The target is the electron transport complex subunit RsxG.

Target sequence: MGYNLTVTPKGYGGLIEMVVGIDDEGKLIDIKILSHTETPGLGAKAADPAFSDQFEKKNVDRIVITKSAPTEENEVQAISGATITSSAVADGVNTALEYWSKNLKGEGNK

Starting minibinder sequence: QRDRYIFILALYLKGGEPPFSASASSKEAARRYRRRMRRYLRRRGYRSILDFAEKTGYQLINVRYFR

Folding the sequences together gives this model.
Amino acid sequence: MGYNLTVTPKGYGGLIEMVVGIDDEGKLIDIKILSHTETPGLGAKAADPAFSDQFEKKNVDRIVITKSAPTEENEVQAISGATITSSAVADGVNTALEYWSKNLKGEGNK
Amino acid sequence: QRDRYIFILALYLKGGEPPFSASASSKEAARRYRRRMRRYLRRRGYRSILDFAEKTGYQLINVRYFR
Repeated sequence: MGYNLTVTPKGYGGLIEMVVGIDDEGKLIDIKILSHTETPGLGAKAADPAFSDQFEKKNVDRIVITKSAPTEENEVQAISGATITSSAVADGVNTALEYWSKNLKGEGNK
Repeated sequence: QRDRYIFILALYLKGGEPPFSASASSKEAARRYRRRMRRYLRRRGYRSILDFAEKTGYQLINVRYFR
């Protein structure tokens, strides 16, 4: 049980529309990219499982993008050559996590 | 007793307070709030909700609860 939050962070090419799944305890379940105008072969890889799966099953307050291999649970490795797109996706997730914490926490227990 | 359906539409800026937020128990109520938001923003010179979001850094958030 939880929430699907559709968010619209600004990427390199334009707004990225994405869904962020957050359970009733605030755990990040997953993400799904719905639409974007990011560059094919670069930022468009945000929709690929190799990038998007990194967000699954995270118990974190905030995601940080890293260029190196992740060493902490809150780290997600950027798409090579597409740090702006990667950071935008992380911004979408972080906006959803903050919105949940401030506005939705405790509402799903009823 | 029954699944709760929440449909929330908000313009949100991280670390801030939303200038618009509405909670609706029906798609029709949600469409009505969306229309009011569009009119408000058009009076301020924005072509659409997404135009406002892109120009200001606010994000449009649509929330659905699931069981």

All structures and outcomes here are computed, not measured, with changes in binding reflecting how a structure prediction model scores each variant's interface.

What happens when the starting binder receives L50V, I61Q and F66H?

Result: The variant is far inferior by the score, so the start remains the working design. Originally, binder L50 rests against target L15, while I61 and F66, on the binder's third strand, meet target V7 and Y99 and target M1 through N4, respectively. The variant cannot be placed reliably on the target. Putting polar glutamine against a hydrophobic patch is a plausible cause, but the three replacements are not tested separately.

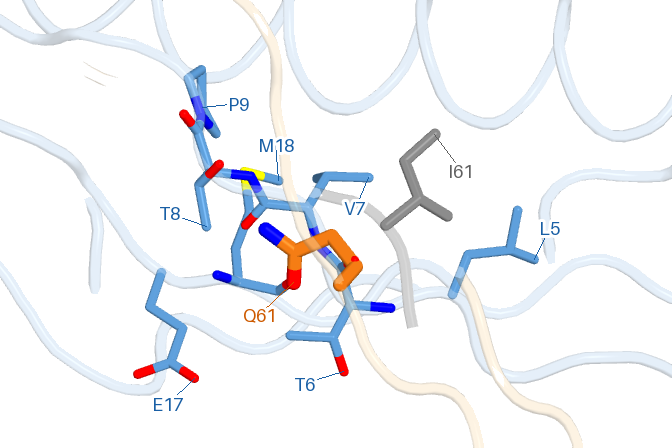
I61Q is overlaid on the earlier pose near target L5, V7 and P9, with the old side chain gray, the new one orange and target residues blue. Only one of the repeated predictions is pictured each time, with dashes for its possible hydrogen bonds; the description keeps to bonds found in a majority of the models.

How does Y12M, on the binder's first strand, fare?

Result: It is inferior by the score and is dropped. The tyrosine lies against T95, E98 and Y99 on a target helix and hydrogen bonds to E98. With methionine, no dependable binding arrangement emerges. Methionine is hydrophobic but has neither a ring nor a hydroxyl, which suggests that this site favors one or both.

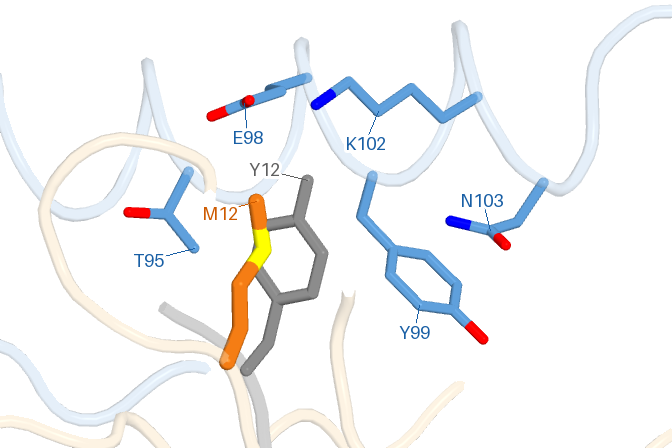
Y12M is shown with target T95, E98 and Y99.

What does K14R do in the binder loop after that strand?

Result: By the score it is superior, and it becomes the working design. Arginine keeps lysine's salt bridge to target D91 and its packing against target N94, T95 and E98, and adds a hydrogen bond to T95. Its guanidinium group carries the same charge with more hydrogen bond donors, which probably explains the gain.

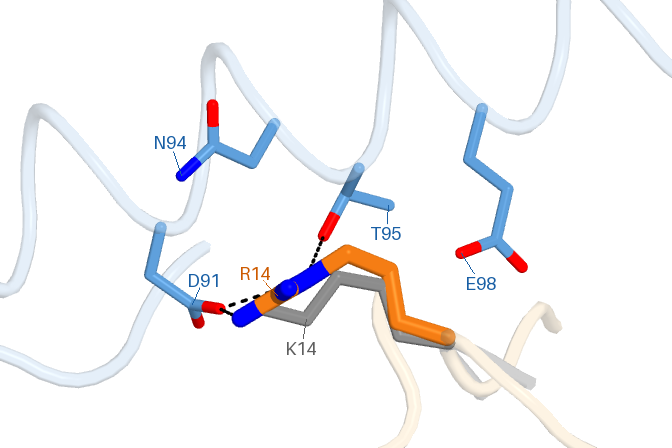
K14R appears beside target D91, N94, T95 and E98.

What follows from combining E54A, L60Y and N62D?

Result: This combination is inferior by the score and is set aside. On the binder's second helix, E54 touches target K10 and L15; alanine still touches L15 and makes a backbone hydrogen bond to K10. On the third strand, positions 60 and 62 keep their backbone bonds to target T8 and T6. With so much preserved, the contacts leave the decline unexplained.

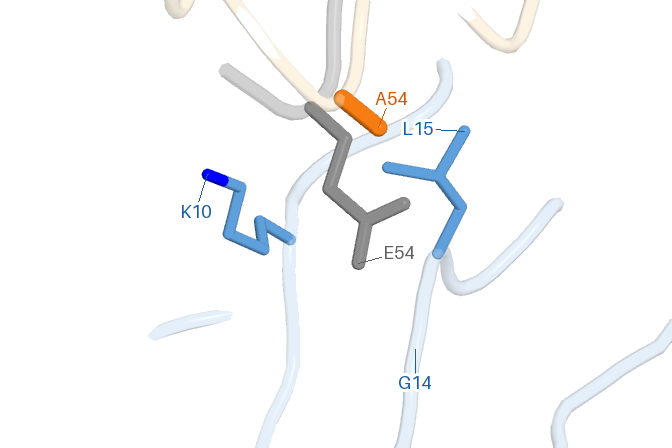
E54A is shown near target K10, G14 and L15.

How do S23A and F66M compare with the working design?

Result: The pair is superior by the score, and both are carried forward. Position 23, on the binder's second strand, has no persistent target contact before or after. At position 66, methionine keeps the backbone bond to target G2, but its packing narrows from target G2, Y3 and N4 to N4 alone. These contacts offer no clear reason for the gain, and neither replacement can be credited alone.

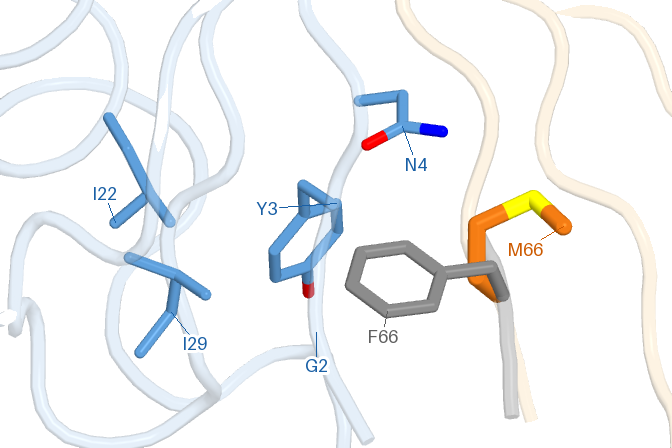
F66M appears with target G2, Y3 and N4.

What if the third strand takes I61N, R64Y and M66Y?

Result: The variant is far inferior by the score and is discarded. Beforehand, binder I61 packs against target V7 and Y99, while R64 and M66 pair through their backbones with target N4 and G2. Afterward, the binder's placement is uncertain. This is the second large loss involving a polar amide at position 61, suggesting a need for a hydrophobic side chain there, although other replacements accompany it both times.

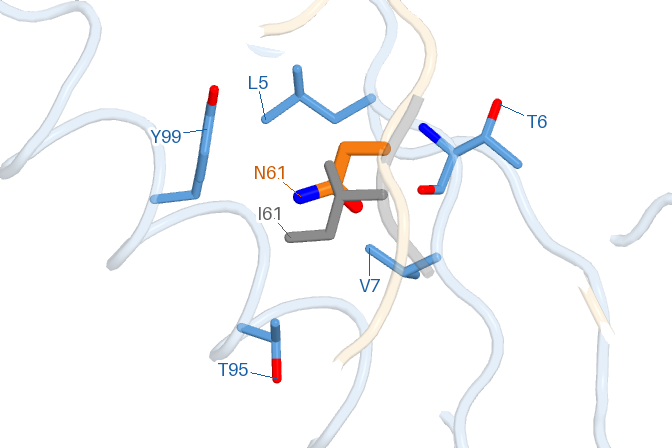
I61N is shown among target L5, V7, T95 and Y99.

Where do Y12D, Y58K and M66F lead?

Result: They give a far inferior variant by the score, and none is kept. The new contacts cannot be predicted with confidence. Binder Y58 sits in a loop without lasting target contact, and M66F restores a residue that earlier designs accommodate near target N4. Suspicion therefore falls on Y12D, which removes the ring lying on the target helix and could put a negative charge beside target E98.

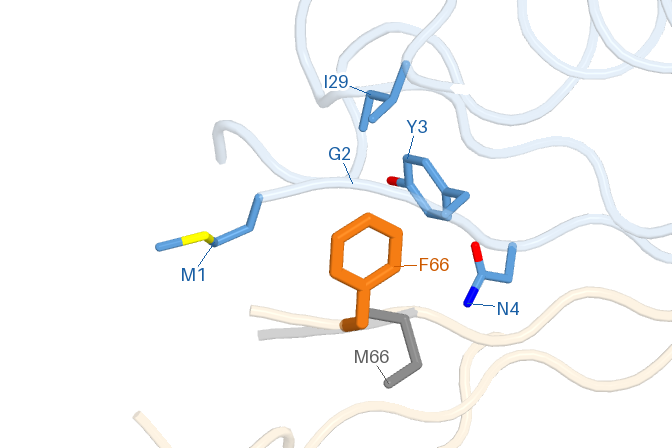
M66F appears beside target M1, G2, Y3 and N4.

What is the effect of R14M with R64T?

Result: By the score the variant is inferior, so the working design stands. Methionine at binder position 14 still lies against target N94, T95 and E98, but loses the salt bridge to D91 and the hydrogen bond to T95. Threonine at position 64 retains the backbone bond to target N4. The lost polar contacts at position 14 are the likelier explanation, as a neutral side chain can imitate only arginine's packing.

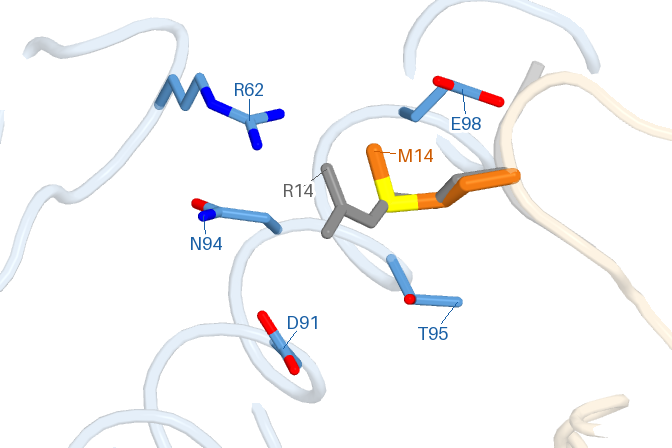
R14M is shown with target D91, N94, T95 and E98.

How does the binder respond to R14T, G15A and R67Y?

Result: It is far inferior by the score, and the replacements are dropped. In the working design, R14 pairs with target D91, the backbone of G15 hydrogen bonds to target E98, and the terminal R67 only grazes target M1. The variant has no trustworthy placement. Threonine is short and uncharged, and alanine allows fewer backbone shapes than glycine, so either could disturb the loop's fit against the target helix.

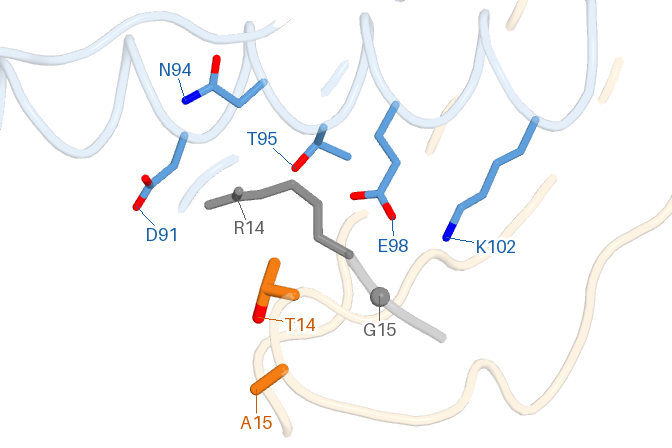
R14T and G15A appear near target D91, T95 and E98.

What does N62A do on its own?

Result: It is inferior by the score and is not adopted. This third-strand position keeps its backbone bond to target T6, but neighboring binder V63 loses contact with target L104. A small shift of the strand may be responsible. Both variants that replace N62 rank lower, hinting that its side chain matters even though the visible bond uses the backbone.

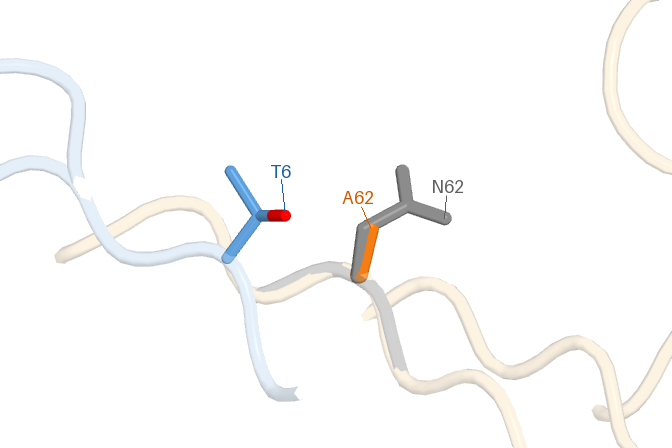
N62A is shown next to target T6.

What about L50E, on the binder's second helix?

Result: The score marks it as inferior, and leucine stays. Both side chains rest against target L15, so the contact survives while its chemistry changes. A charged carboxylate is costly to shield from water and is presumably a poorer partner for that hydrophobic residue.

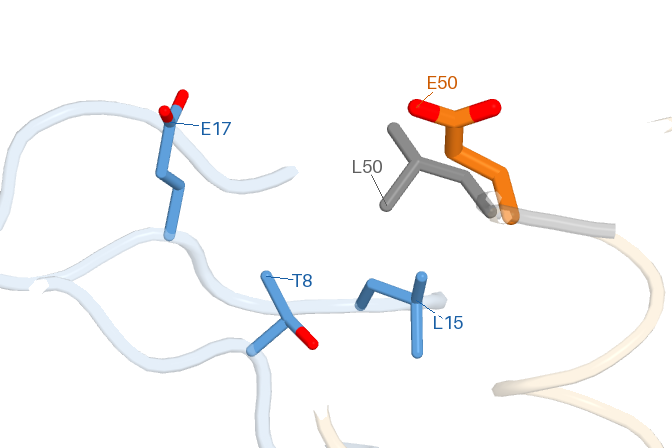
L50E appears with target T8, L15 and E17.

How do S21Q and R64V fare together?

Result: They are superior by the score and join the working design. On the binder's second strand, S21 hardly reaches target Y99, whereas the longer glutamine packs against it and forms a hydrogen bond. Position 64 keeps its backbone bond to target N4, now with valine, whose branched side chain suits strands. The added contact, a steadier strand or both could account for the improvement.

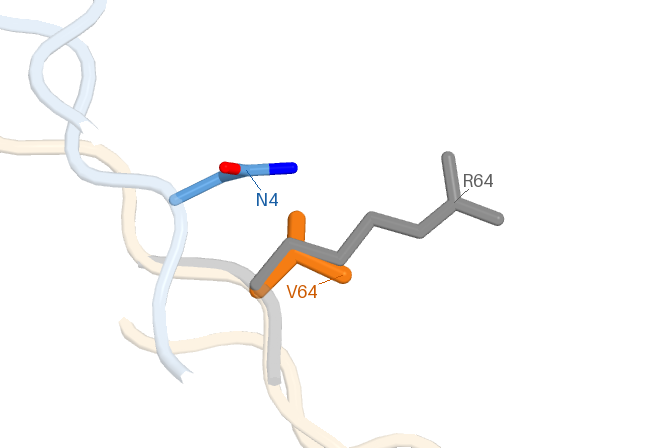
R64V is shown beside target N4.

What comes of G16E in the binder's loop?

Result: The variant is about equal by the score, and the working design keeps glycine. G16 only brushes target E98 and K102, and glutamate makes no sustained target contact. This position seems to contribute little to the interface with either residue.

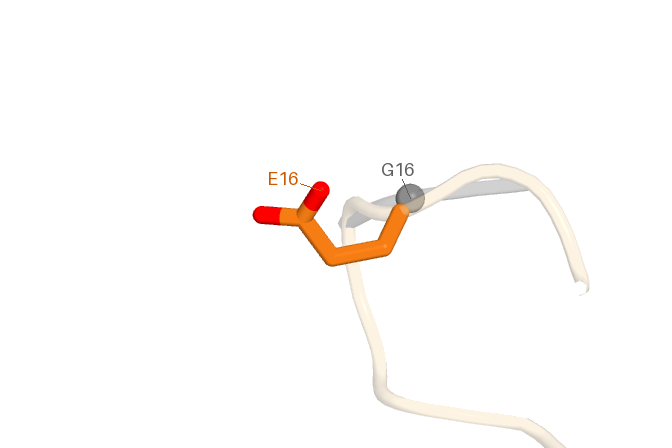
G16E is shown with no target residue close enough to draw.

What happens with I8V, R36K and Y58H?

Result: The variant is superior by the score and takes over as the working design. On the binder's first strand, position 8 makes only glancing contact with target Y99 and L104, as either isoleucine or valine. Position 36 in the first helix and position 58 in a loop have no stable target contact before or after. Elsewhere, binder E54 stops packing against target L15. Nothing in these contacts explains the gain.

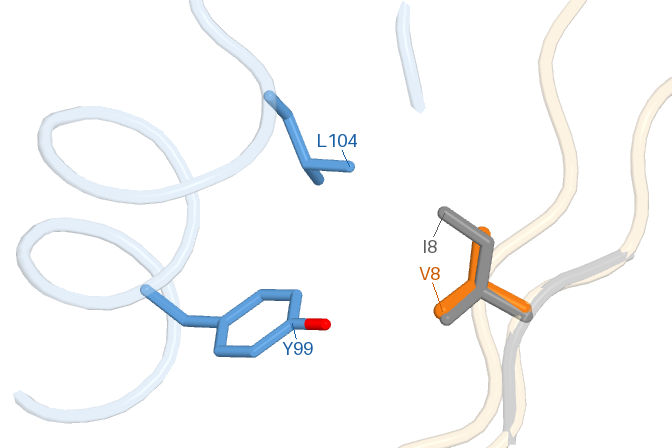
I8V appears near target Y99 and L104.

How do E28R and A30I, both in the binder's first helix, affect the design?

Result: They prove inferior by the score and are left out. Neither position holds a target contact in either version. Elsewhere, binder Y12, E54 and V63 gain packing against target T95, K10 and Y3, respectively, while binder Y65 loses it with target E107. The effect may be indirect, and it shows that added contacts need not improve predicted binding.

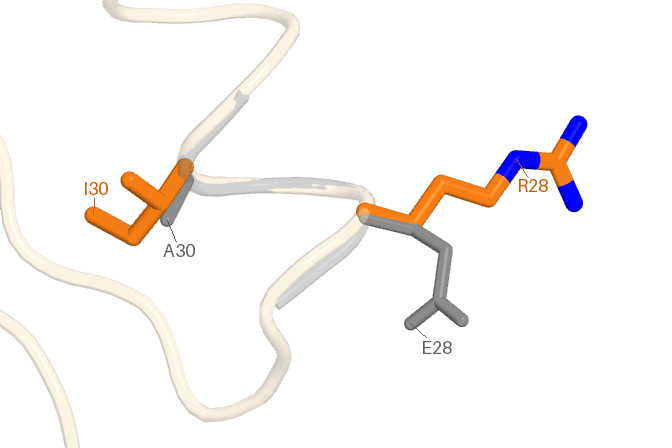
E28R and A30I are shown with no target residue within drawing range.

What if A10E, G15A and R67A are introduced together?

Result: By the score the variant is far inferior, and it is not retained. In the working design, A10 sits against target Y99, G15 bonds through its backbone to target E98, and R67 now forms a salt bridge with target E107 and touches target K110. No reliable complex is predicted after the change. Glutamate could crowd Y99, alanine at 15 could strain the loop, and alanine at 67 cannot form a salt bridge; their shares cannot be separated.

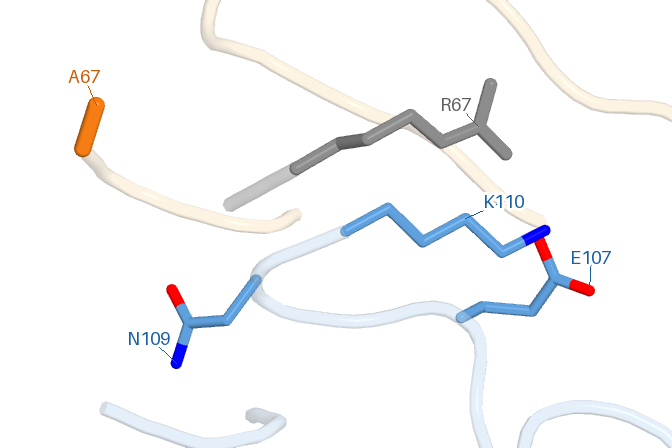
R67A is overlaid on the earlier pose beside target E107, N109 and K110.

What do Y12E and R14Q do as a pair?

Result: They are far inferior by the score, leaving the working design unchanged. Binder Y12 hydrogen bonds to target E98 and packs against E98 and Y99. Binder R14 bridges to target D91 and bonds to T95, despite the nearby positive charge of target R62. The variant's position on the target is unresolved. Losing a ring and a positive charge while adding a negative one probably suits this acidic stretch of helix poorly.

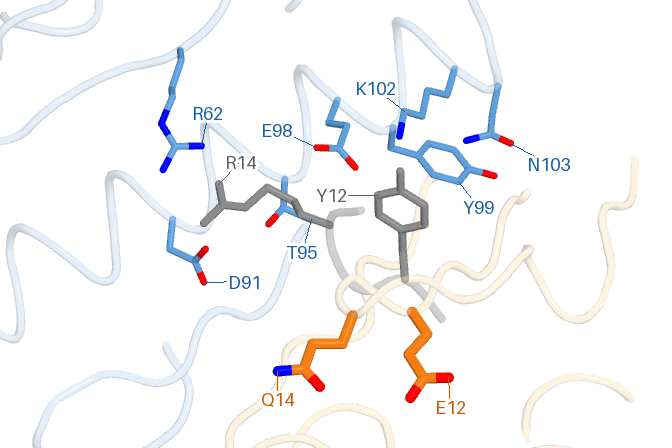
R14Q and Y12E are overlaid on the earlier pose near target R62, D91, E98 and Y99.

The best design overall carries I8V, K14R, S21Q, S23A, R36K, Y58H, R64V and F66M. It is far superior to the start by the score, and its interface is predicted with confidence.

Final sequence: QRDRYIFVLALYLRGGEPPFQAAASSKEAARRYRRKMRRYLRRRGYRSILDFAEKTGHQLINVVYMR

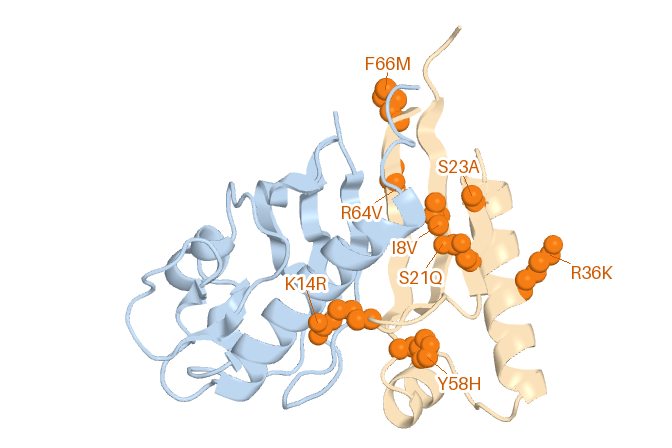
The whole final complex shows the target in pale blue and the binder in pale orange, with side chains that differ from the start as orange spheres.

The predictions favor a binder that engages both the target's N-terminal strand and its helix around D91 to Y99. Along the strand, binder positions 60, 62 and 64 supply backbone hydrogen bonds to target T8, T6 and N4, with asparagine preferred at 62 and valine accommodated at 64. Hydrophobic binder I61 and V63 cover target L5, V7, Y99 and L104, while binder Q59 hydrogen bonds to target T8, D91 and T95. At the edges, binder L50 offers target L15 a nonpolar partner, and binder R67 complements target E107.

Against the helix, the clearest preferences are tyrosine at binder position 12, for target E98 and Y99, and arginine at 14, for target D91 and T95. A small residue at binder position 10, glycine at 15 and glutamine at 21 also appear favorable, though that evidence, like that for position 61, comes from combined replacements. The predictions argue against acidic side chains at binder positions 10, 12 and 50, polar amides at 61, and giving up the positive charge at 14.